Designing a minibinder for an HTH cro/C1-type domain-containing protein

The target is an HTH cro/C1-type domain-containing protein, with this sequence: MAHKHPTQAQIGRMIAKHRTERNLTQEEVAERLGIGSEAISRLERGVVELSVVKLMQLADIFDCRMDELLTESSNRPHDQGQMIAGLLSGLKENDRAFILATVEQLAAHLGNK

The binder starts as: SSKKEEELIKELDEAFKLFKKIADKLIKKLEKSGDYSPEEIKKIESNLIRIFIAYIQEILENN

Predicted structure:
């Protein structure tokens, strides 16, 4: 049901990668987050929904930006223009317009409040 | 102030939940199209997520 969300699973996998790269156990991260170690395991598998607050806390624990948690390379640019260009370069023409419009609508919703 | 920041974070969290649902639907659509390899799908998904989170972080930094 709600626990089969590919996007949550992808986020969880990236978090697990960053944790293991820093030689941190699930228990150590869970203690800093104020949750049980089973909860961090479920979070990393994408079973538990990840909030913005938890992303902020994880970024602080890992000493990185929140968006860096979601990339496999530390050399990825922080510039939104370069990020968008990377997204578009991987898409067929018809998909570019559709996905870009969706992302822009979400961004406009957040920026216009 | 921290109260205004807390309210903003709650709004961003609601937007994040909506984004995840929309992203899941978009990725399923791309998968069904047959136009992309599994590796290409993962890359597109990662790029979508990162762009959204980077925007959230910019909003938080400007408040």
């Amino acid at each position: 049901m709600a626990h089969k969300h590919p996007t949550q699973a992808q986020i969880g996998r990236m978090i697990a990668k960053h944790r293991t790269e820093r030689n941190l156990t699930q228990e150590e991260v869970a203690e800093r987050l104020g949750i049980g170690s089973e909860a961090i395991s479920r979070l990393e598998r994408g079973v538990v929904e990840l909030s913005v607050v938890k992303l902020m806390q994880l970024a602080d624990i890992f000493d990185c930006r929140m968006d860096e948690l979601l990339t496999e390379s530390s050399n990825r640019p922080h510039d939104q223009g370069q990020m968008i260009a990377g997204l578009l370069s991987g898409l067929k023409e018809n998909d570019r317009a559709f996905i870009l419009a969706t992302v822009e609508q979400l961004a406009a919703h957040l920026g216009n409040k | 102030s921290s109260k205004k920041e807390e309210e903003l974070i709650k709004e961003l969290d609601e937007a994040f939940k909506l984004f995840k649902k929309i992203a899941d639907k978009l990725i399923k659509k791309l998968e069904k199209s047959g136009d992309y390899s599994p590796e290409e799908i993962k890359k597109i998904e990662s790029n979508l997520i990162r762009i959204f989170i980077a925007y959230i972080q910019e909003i938080l930094e400007n408040n």

All structures and binding effects here are computed rather than measured, and they could be mistaken.

If the binder is given Y36F, it is predicted to bind the target worse than the starting design. Y36, in the loop between the binder's two helices, rests against target L91, K92 and D95, and hydrogen bonds to D95 and the K92 backbone. The mutant cannot be placed reliably on the target. Phenylalanine keeps the ring but lacks the hydroxyl, suggesting that this polar group helps secure the loop.

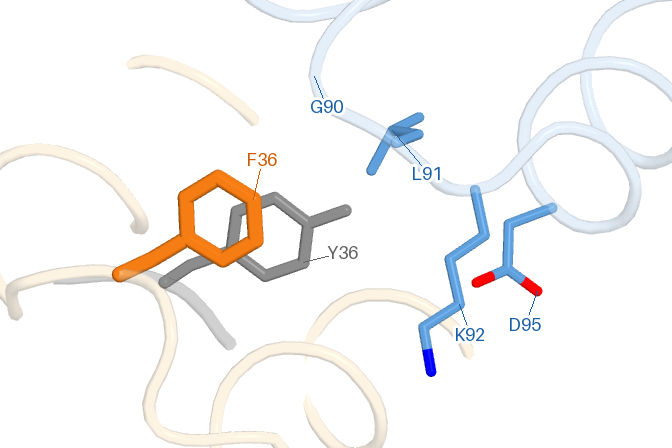
Y36F beside target G90, L91, K92 and D95, with the old side chain in gray, the new one in orange and target residues in blue. These views use one predicted model apiece and draw its polar contacts as dashes; the text follows the consensus of the predictions, so the two can differ.

The predicted binding outcome for L12S, compared with the starting design, is a loss. L12, in the binder's first helix, only grazes target V52 and L110, and serine grazes just V52. Farther off, binder I56 trades target V52 for L110, and binder L60 leaves target M56. The leucine may matter mainly by supporting nearby hydrophobic packing, which a small polar residue does poorly.

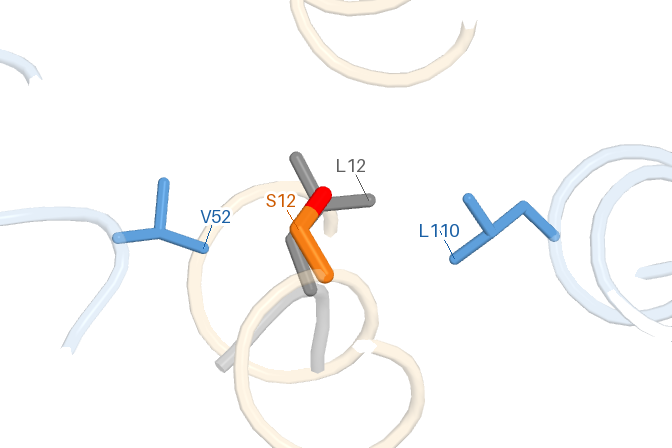
L12S with target V52 and L110.

For E11Q, I53W and Q57A together, predicted affinity declines sharply, and no dependable bound structure emerges. Binder E11, in the first helix, hardly reaches target K113. In the second helix, I53 nestles among target L55, M66, D67 and L70, while Q57 lies against target R65 and M66 and hydrogen bonds to the M66 backbone. Tryptophan may be too bulky, and alanine cannot form that side-chain bond, but their effects cannot be separated.

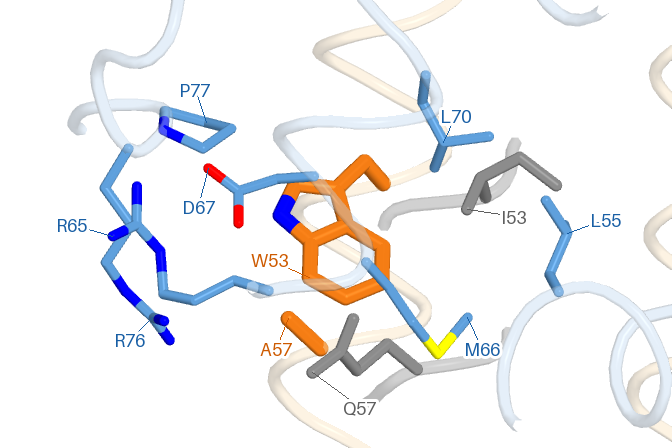
I53W and Q57A with target L55, R65, M66, D67 and L70.

The predicted affinity conferred by L26T roughly equals that of the starting design, which remains the best design so far. L26, in the binder's first helix, touches target F98 and T102. The smaller threonine keeps only F98, while binder Y55 picks up target Q80. This spot appears to tolerate a shorter, more polar side chain.

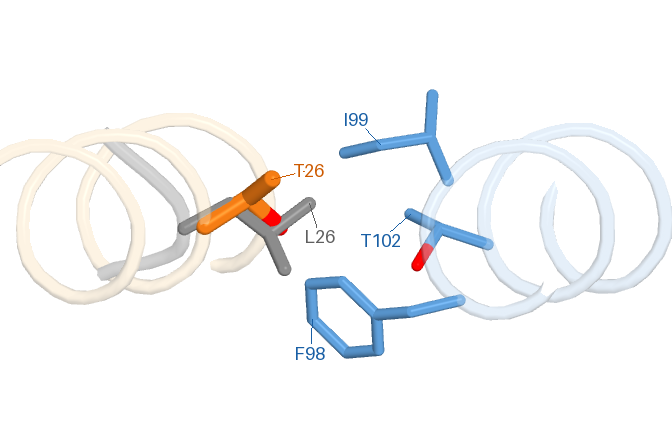
L26T with target F98, I99 and T102.

D35Q in the binder's loop is expected to leave affinity about where it is. D35 leans on target K92 but also sits near the like-charged target D95. Neutral glutamine keeps the K92 contact and removes that pairing. Any repulsion may be too weak to matter, and the mutation is not kept.

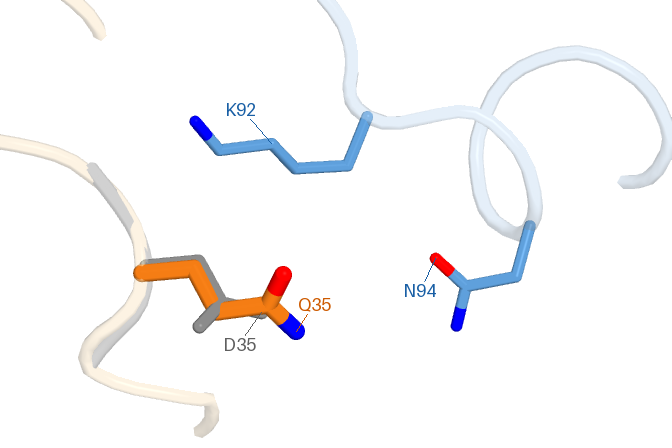
D35Q with target K92 and N94.

With A23P, the binder is expected to bind worse. A23 makes only a glancing contact with target T7, yet the proline version has no trustworthy position on the target. The probable cause is the binder's own fold: proline cannot donate a backbone hydrogen bond, and it tends to kink a helix such as the first one, where it lands.

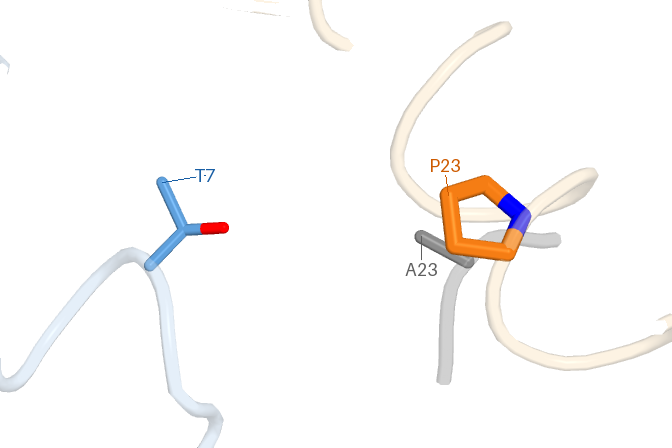
A23P with target T7.

The predicted result of combining Y36W, I51M and Q57W is a large loss, with the binding arrangement left uncertain. The mutations replace the binder's hydrogen-bonding loop tyrosine, a second-helix isoleucine that fits against target M83, I84 and L87, and the glutamine that bonds to the target's M66 backbone. Two bulky rings and a flexible methionine could upset any of these sites, so no single mutation takes the blame.

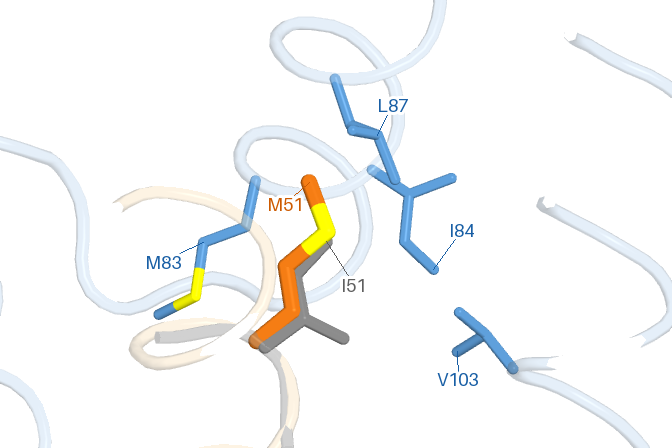
I51M, laid onto the earlier design's pose, with target M83, I84, L87 and V103.

For E61D, predicted affinity shows no real departure from the best design so far. E61, near the end of the binder's second helix, forms a salt bridge with target R65, and the shorter aspartate does too. Elsewhere, binder N47 loses its hydrogen bond to target R76, and binder R50 its bonds to target D67 and P77, at no evident cost. Either acid seems to serve, and E61 stays.

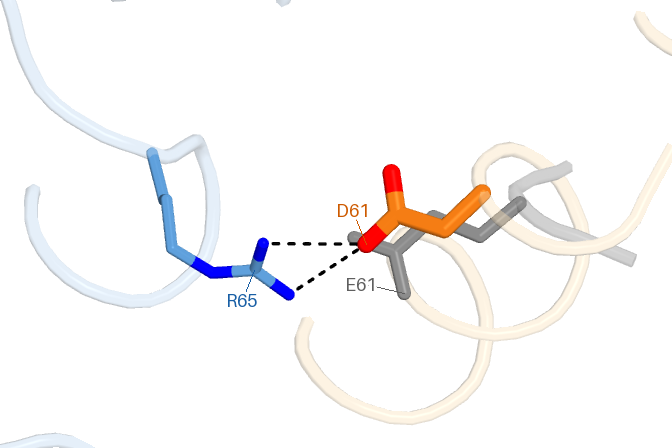
E61D with target R65.

The predicted affinity conferred by I49V, I53D and E61Q trails far behind that of the starting design, and the model settles on no convincing complex. All lie in the binder's second helix. Valine shortens I49, which contacts target T7, Q10, I11 and L70, and glutamine removes the charge that pairs with target R65. Aspartate at 53 would put a negative charge among hydrophobic residues and beside target D67. That looks especially unfavorable, though it is not tested alone.

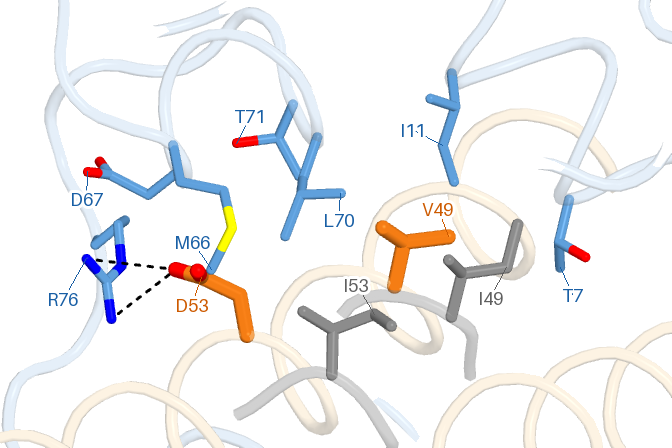
I49V and I53D with target T7, I11, M66, D67 and L70.

D13A is expected to lower affinity greatly. D13, in the binder's first helix, touches target V52 and hydrogen bonds to its backbone. Alanine's methyl group cannot accept that bond, and the mutant's placement becomes unreliable. The aspartate may be an anchor for this part of the helix.

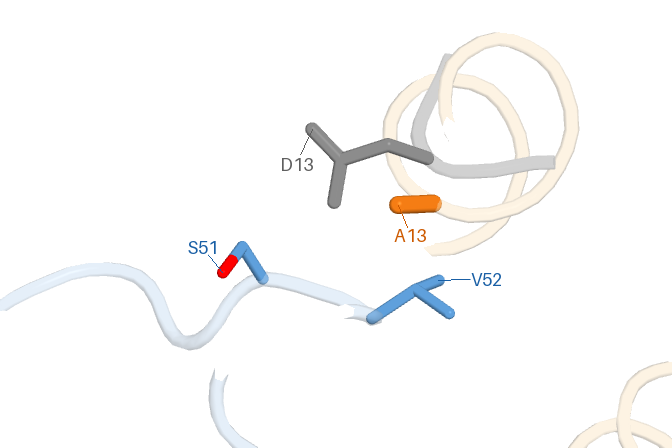
D13A, laid onto the earlier design's pose, with target S51 and V52.

Given D13I, the binder is predicted to bind much worse than the starting design. Isoleucine offers more hydrophobic surface to target V52, but again no credible bound structure results. Since small and large nonpolar replacements both fare badly, the aspartate's value probably lies in its bond to the target backbone.

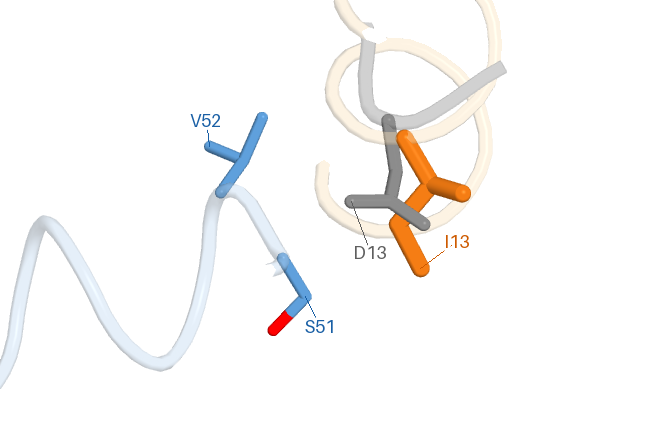
D13I, laid onto the earlier design's pose, with target S51 and V52.

The predicted binding outcome for I53L is a large gain, making this the best design so far. Leucine keeps the contacts with target M66, D67 and L70 and gives up L55. Across the interface, binder I27 and E45 now meet target P6, and binder K28 hydrogen bonds to the target's K4 backbone, while contacts with target R76 and A107 drop away. Leucine branches farther from the backbone than isoleucine and suits helices better, which may let the whole binder seat more comfortably. Subsequent designs carry L53.

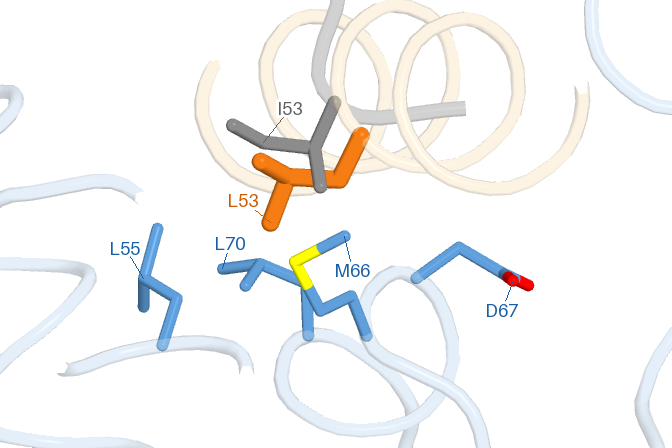
I53L with target L55, M66, D67 and L70.

For R50K, predicted affinity falls steeply from that of the I53L design. R50, in the binder's second helix, lies against target D67, T71 and M83, with a salt bridge to D67 and a hydrogen bond to the target's P77 backbone. Lysine touches only target L70 and M83. The charge is unchanged, so arginine's reach and its broad, flat guanidinium group seem to be what count.

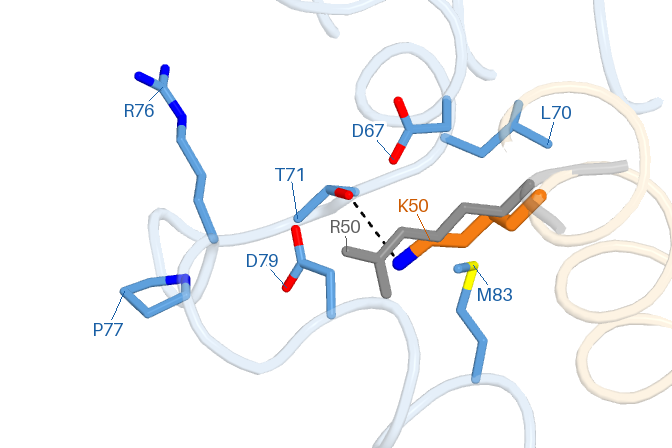
R50K with target D67, L70, T71, P77 and M83.

The predicted affinity conferred by D24I is far below that of the best design so far. D24, in the binder's first helix, contacts target H5 and P6 and hydrogen bonds to both the backbone and side chain of target T7. Isoleucine retains only H5, and binder I27 loses target P6. An acid is well suited to capping exposed backbone NH groups near the start of a target helix, a job isoleucine cannot do.

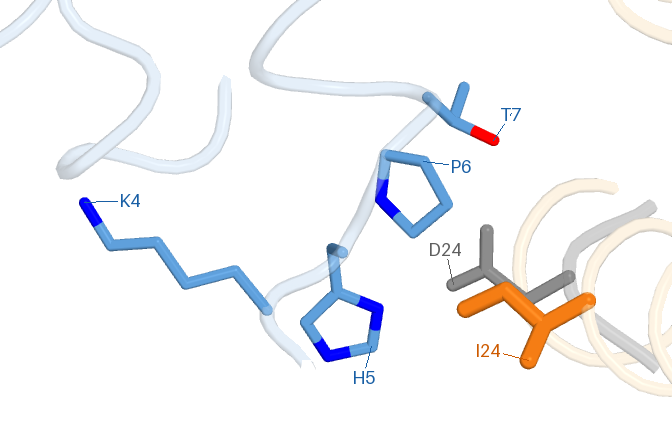
D24I with target K4, H5, P6 and T7.

A23V, E45K and A54G together are expected to lower affinity substantially. Valine at 23 skims target T7 much as alanine does. In the binder's second helix, E45 contacts target P6 and Q10 and bonds to the T7 backbone, whereas lysine engages only Q10. Glycine at 54 gives up alanine's snug fit against target D67 and M83. Reversing a charge near target R13 and loosening the helix with glycine are both plausible costs, but neither is isolated.

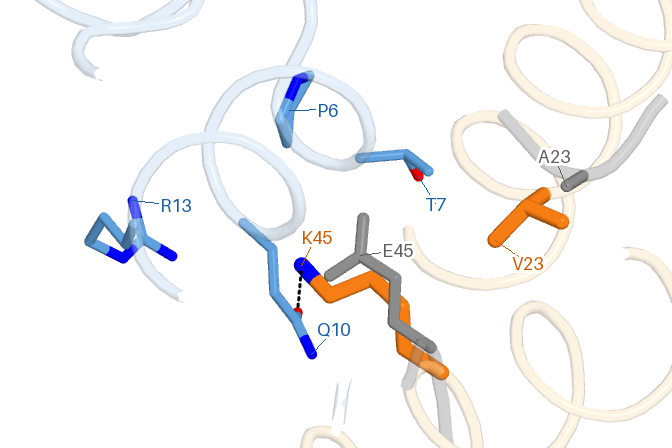
E45K and A23V with target P6, T7, Q10 and R13.

If the binder is given I9L, K20L and K42E, it is predicted to bind better than the I53L design. In the first helix, position 9 stays peripheral, brushing target V52 and M56 as well as V53. Position 20 trades a salt bridge with target E49 and a bond to the target's L50 backbone for hydrophobic contact with target I11. In the second helix, K42E turns a like-charge encounter with target R13 into a salt bridge, and binder E45 now pairs with R13 too. Both charge matching and packing could contribute, so the credit is shared. All three mutations join L53 in the new best design so far.

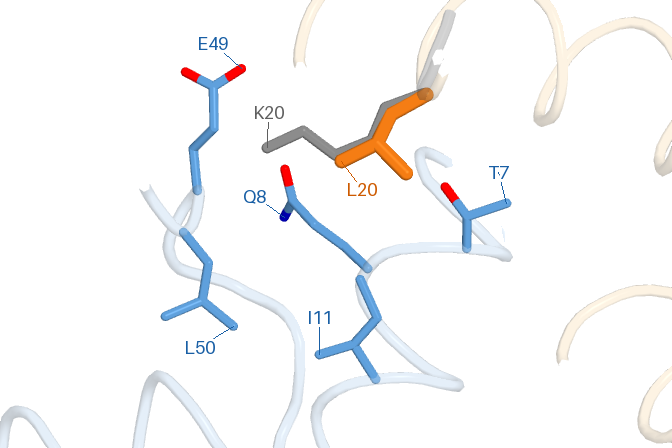
K20L with target T7, Q8, I11, E49 and L50.

Against that design, the predicted outcome for F16L, I27V and A54G is a loss. In the binder's first helix, F16 contacts target V52 and L55, while leucine shifts to L50, S51 and V52. Valine at 27 still reaches target P6. Glycine at 54 again loses firm contact with target D67 and M83, and binder E45 parts from target R13. Each side chain shrinks, so looser packing is a reasonable guess. A54G has now appeared twice, but never alone.

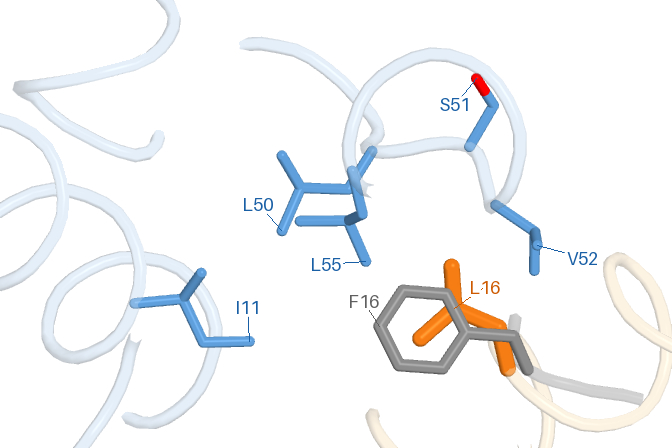
F16L with target I11, L50, S51, V52 and L55.

For L48Q, predicted affinity drops markedly. L48, in the binder's second helix, sits against target L87, while glutamine finds no lasting partner on the target. Binder D24, K28 and E45 also lose contacts, although binder F16 gains some. A polar amide is probably a poor match for the hydrophobic surface around target L87, I99 and V103.

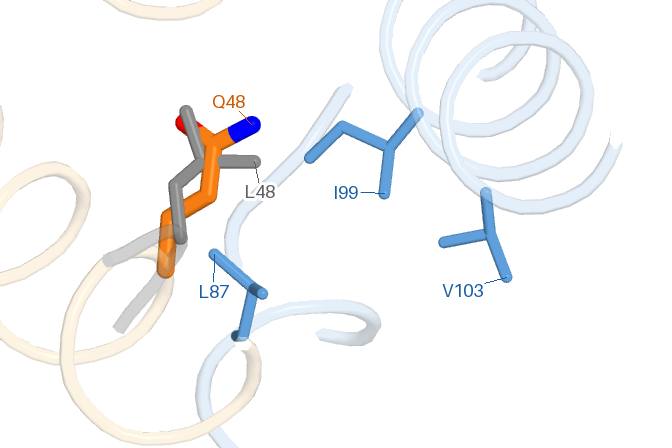
L48Q with target L87, I99 and V103.

The predicted affinity conferred by R50K, now on the background that includes L9, L20 and E42, trails that of the best design so far. Lysine touches only target L70, giving up arginine's salt bridge with target D67, its bond to the P77 backbone and its contacts with T71 and M83. The predictions prefer arginine on both backgrounds, even though it sits near the positive target R76 here, which suggests that its bonds outweigh that repulsion.

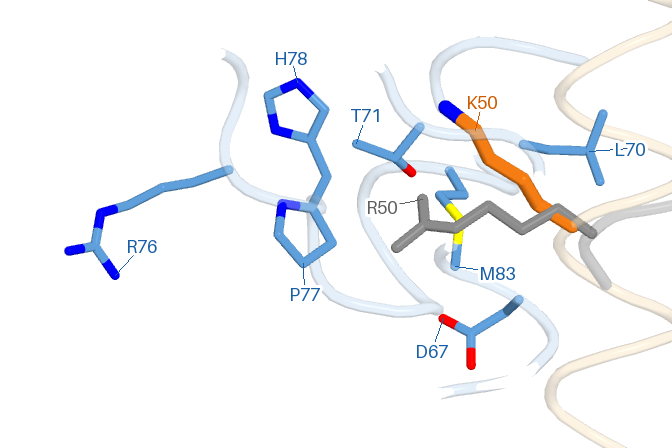
R50K with target D67, L70, T71, R76, P77 and M83.

The best design overall carries I9L, K20L, K42E and I53L. It is predicted to bind far better than the starting design, with a confidently modelled interface. Its sequence is: SSKKEEELLKELDEAFKLFLKIADKLIKKLEKSGDYSPEEIEKIESNLIRIFLAYIQEILENN

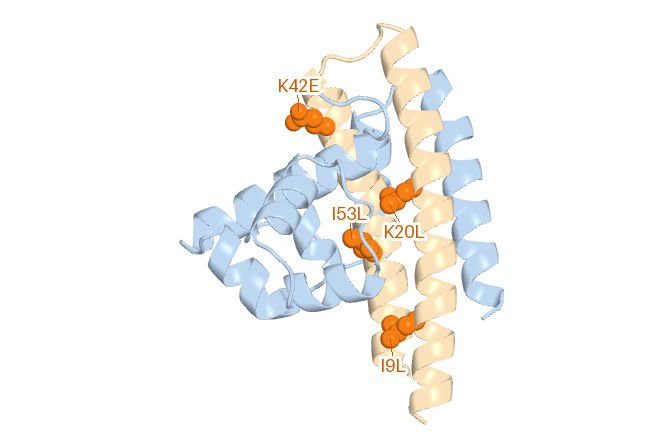
The whole final complex, with the target in pale blue, the binder in pale orange and the side chains that differ from the start as orange spheres.

The predictions favor a binder with well-fitted hydrophobic side chains framed by specific polar anchors. The clearest hydrophobic preferences are leucine at binder position 53, against target M66 and D67, and leucine at 48, against target L87. Binder F16, I49, I51 and A54 add to this packing, though they are changed only in combinations, and L12 seems to support it. The anchors are aspartate at 13 for the target's V52 backbone, aspartate at 24 for target T7, tyrosine at 36 for target K92 and D95, and arginine at 50 for target D67 and P77.

As a group, an acid at binder position 42 facing target R13 and leucines at 9 and 20 are also favored. Positions 26, 35 and 61 tolerate the substitutions tried. The predictions argue against nonpolar replacements for the anchoring aspartates, phenylalanine at 36, lysine at 50, polar residues at 12 or 48, and proline within the first helix. With less certainty, they also discourage a bulky or charged residue at 53 and glycine at 54.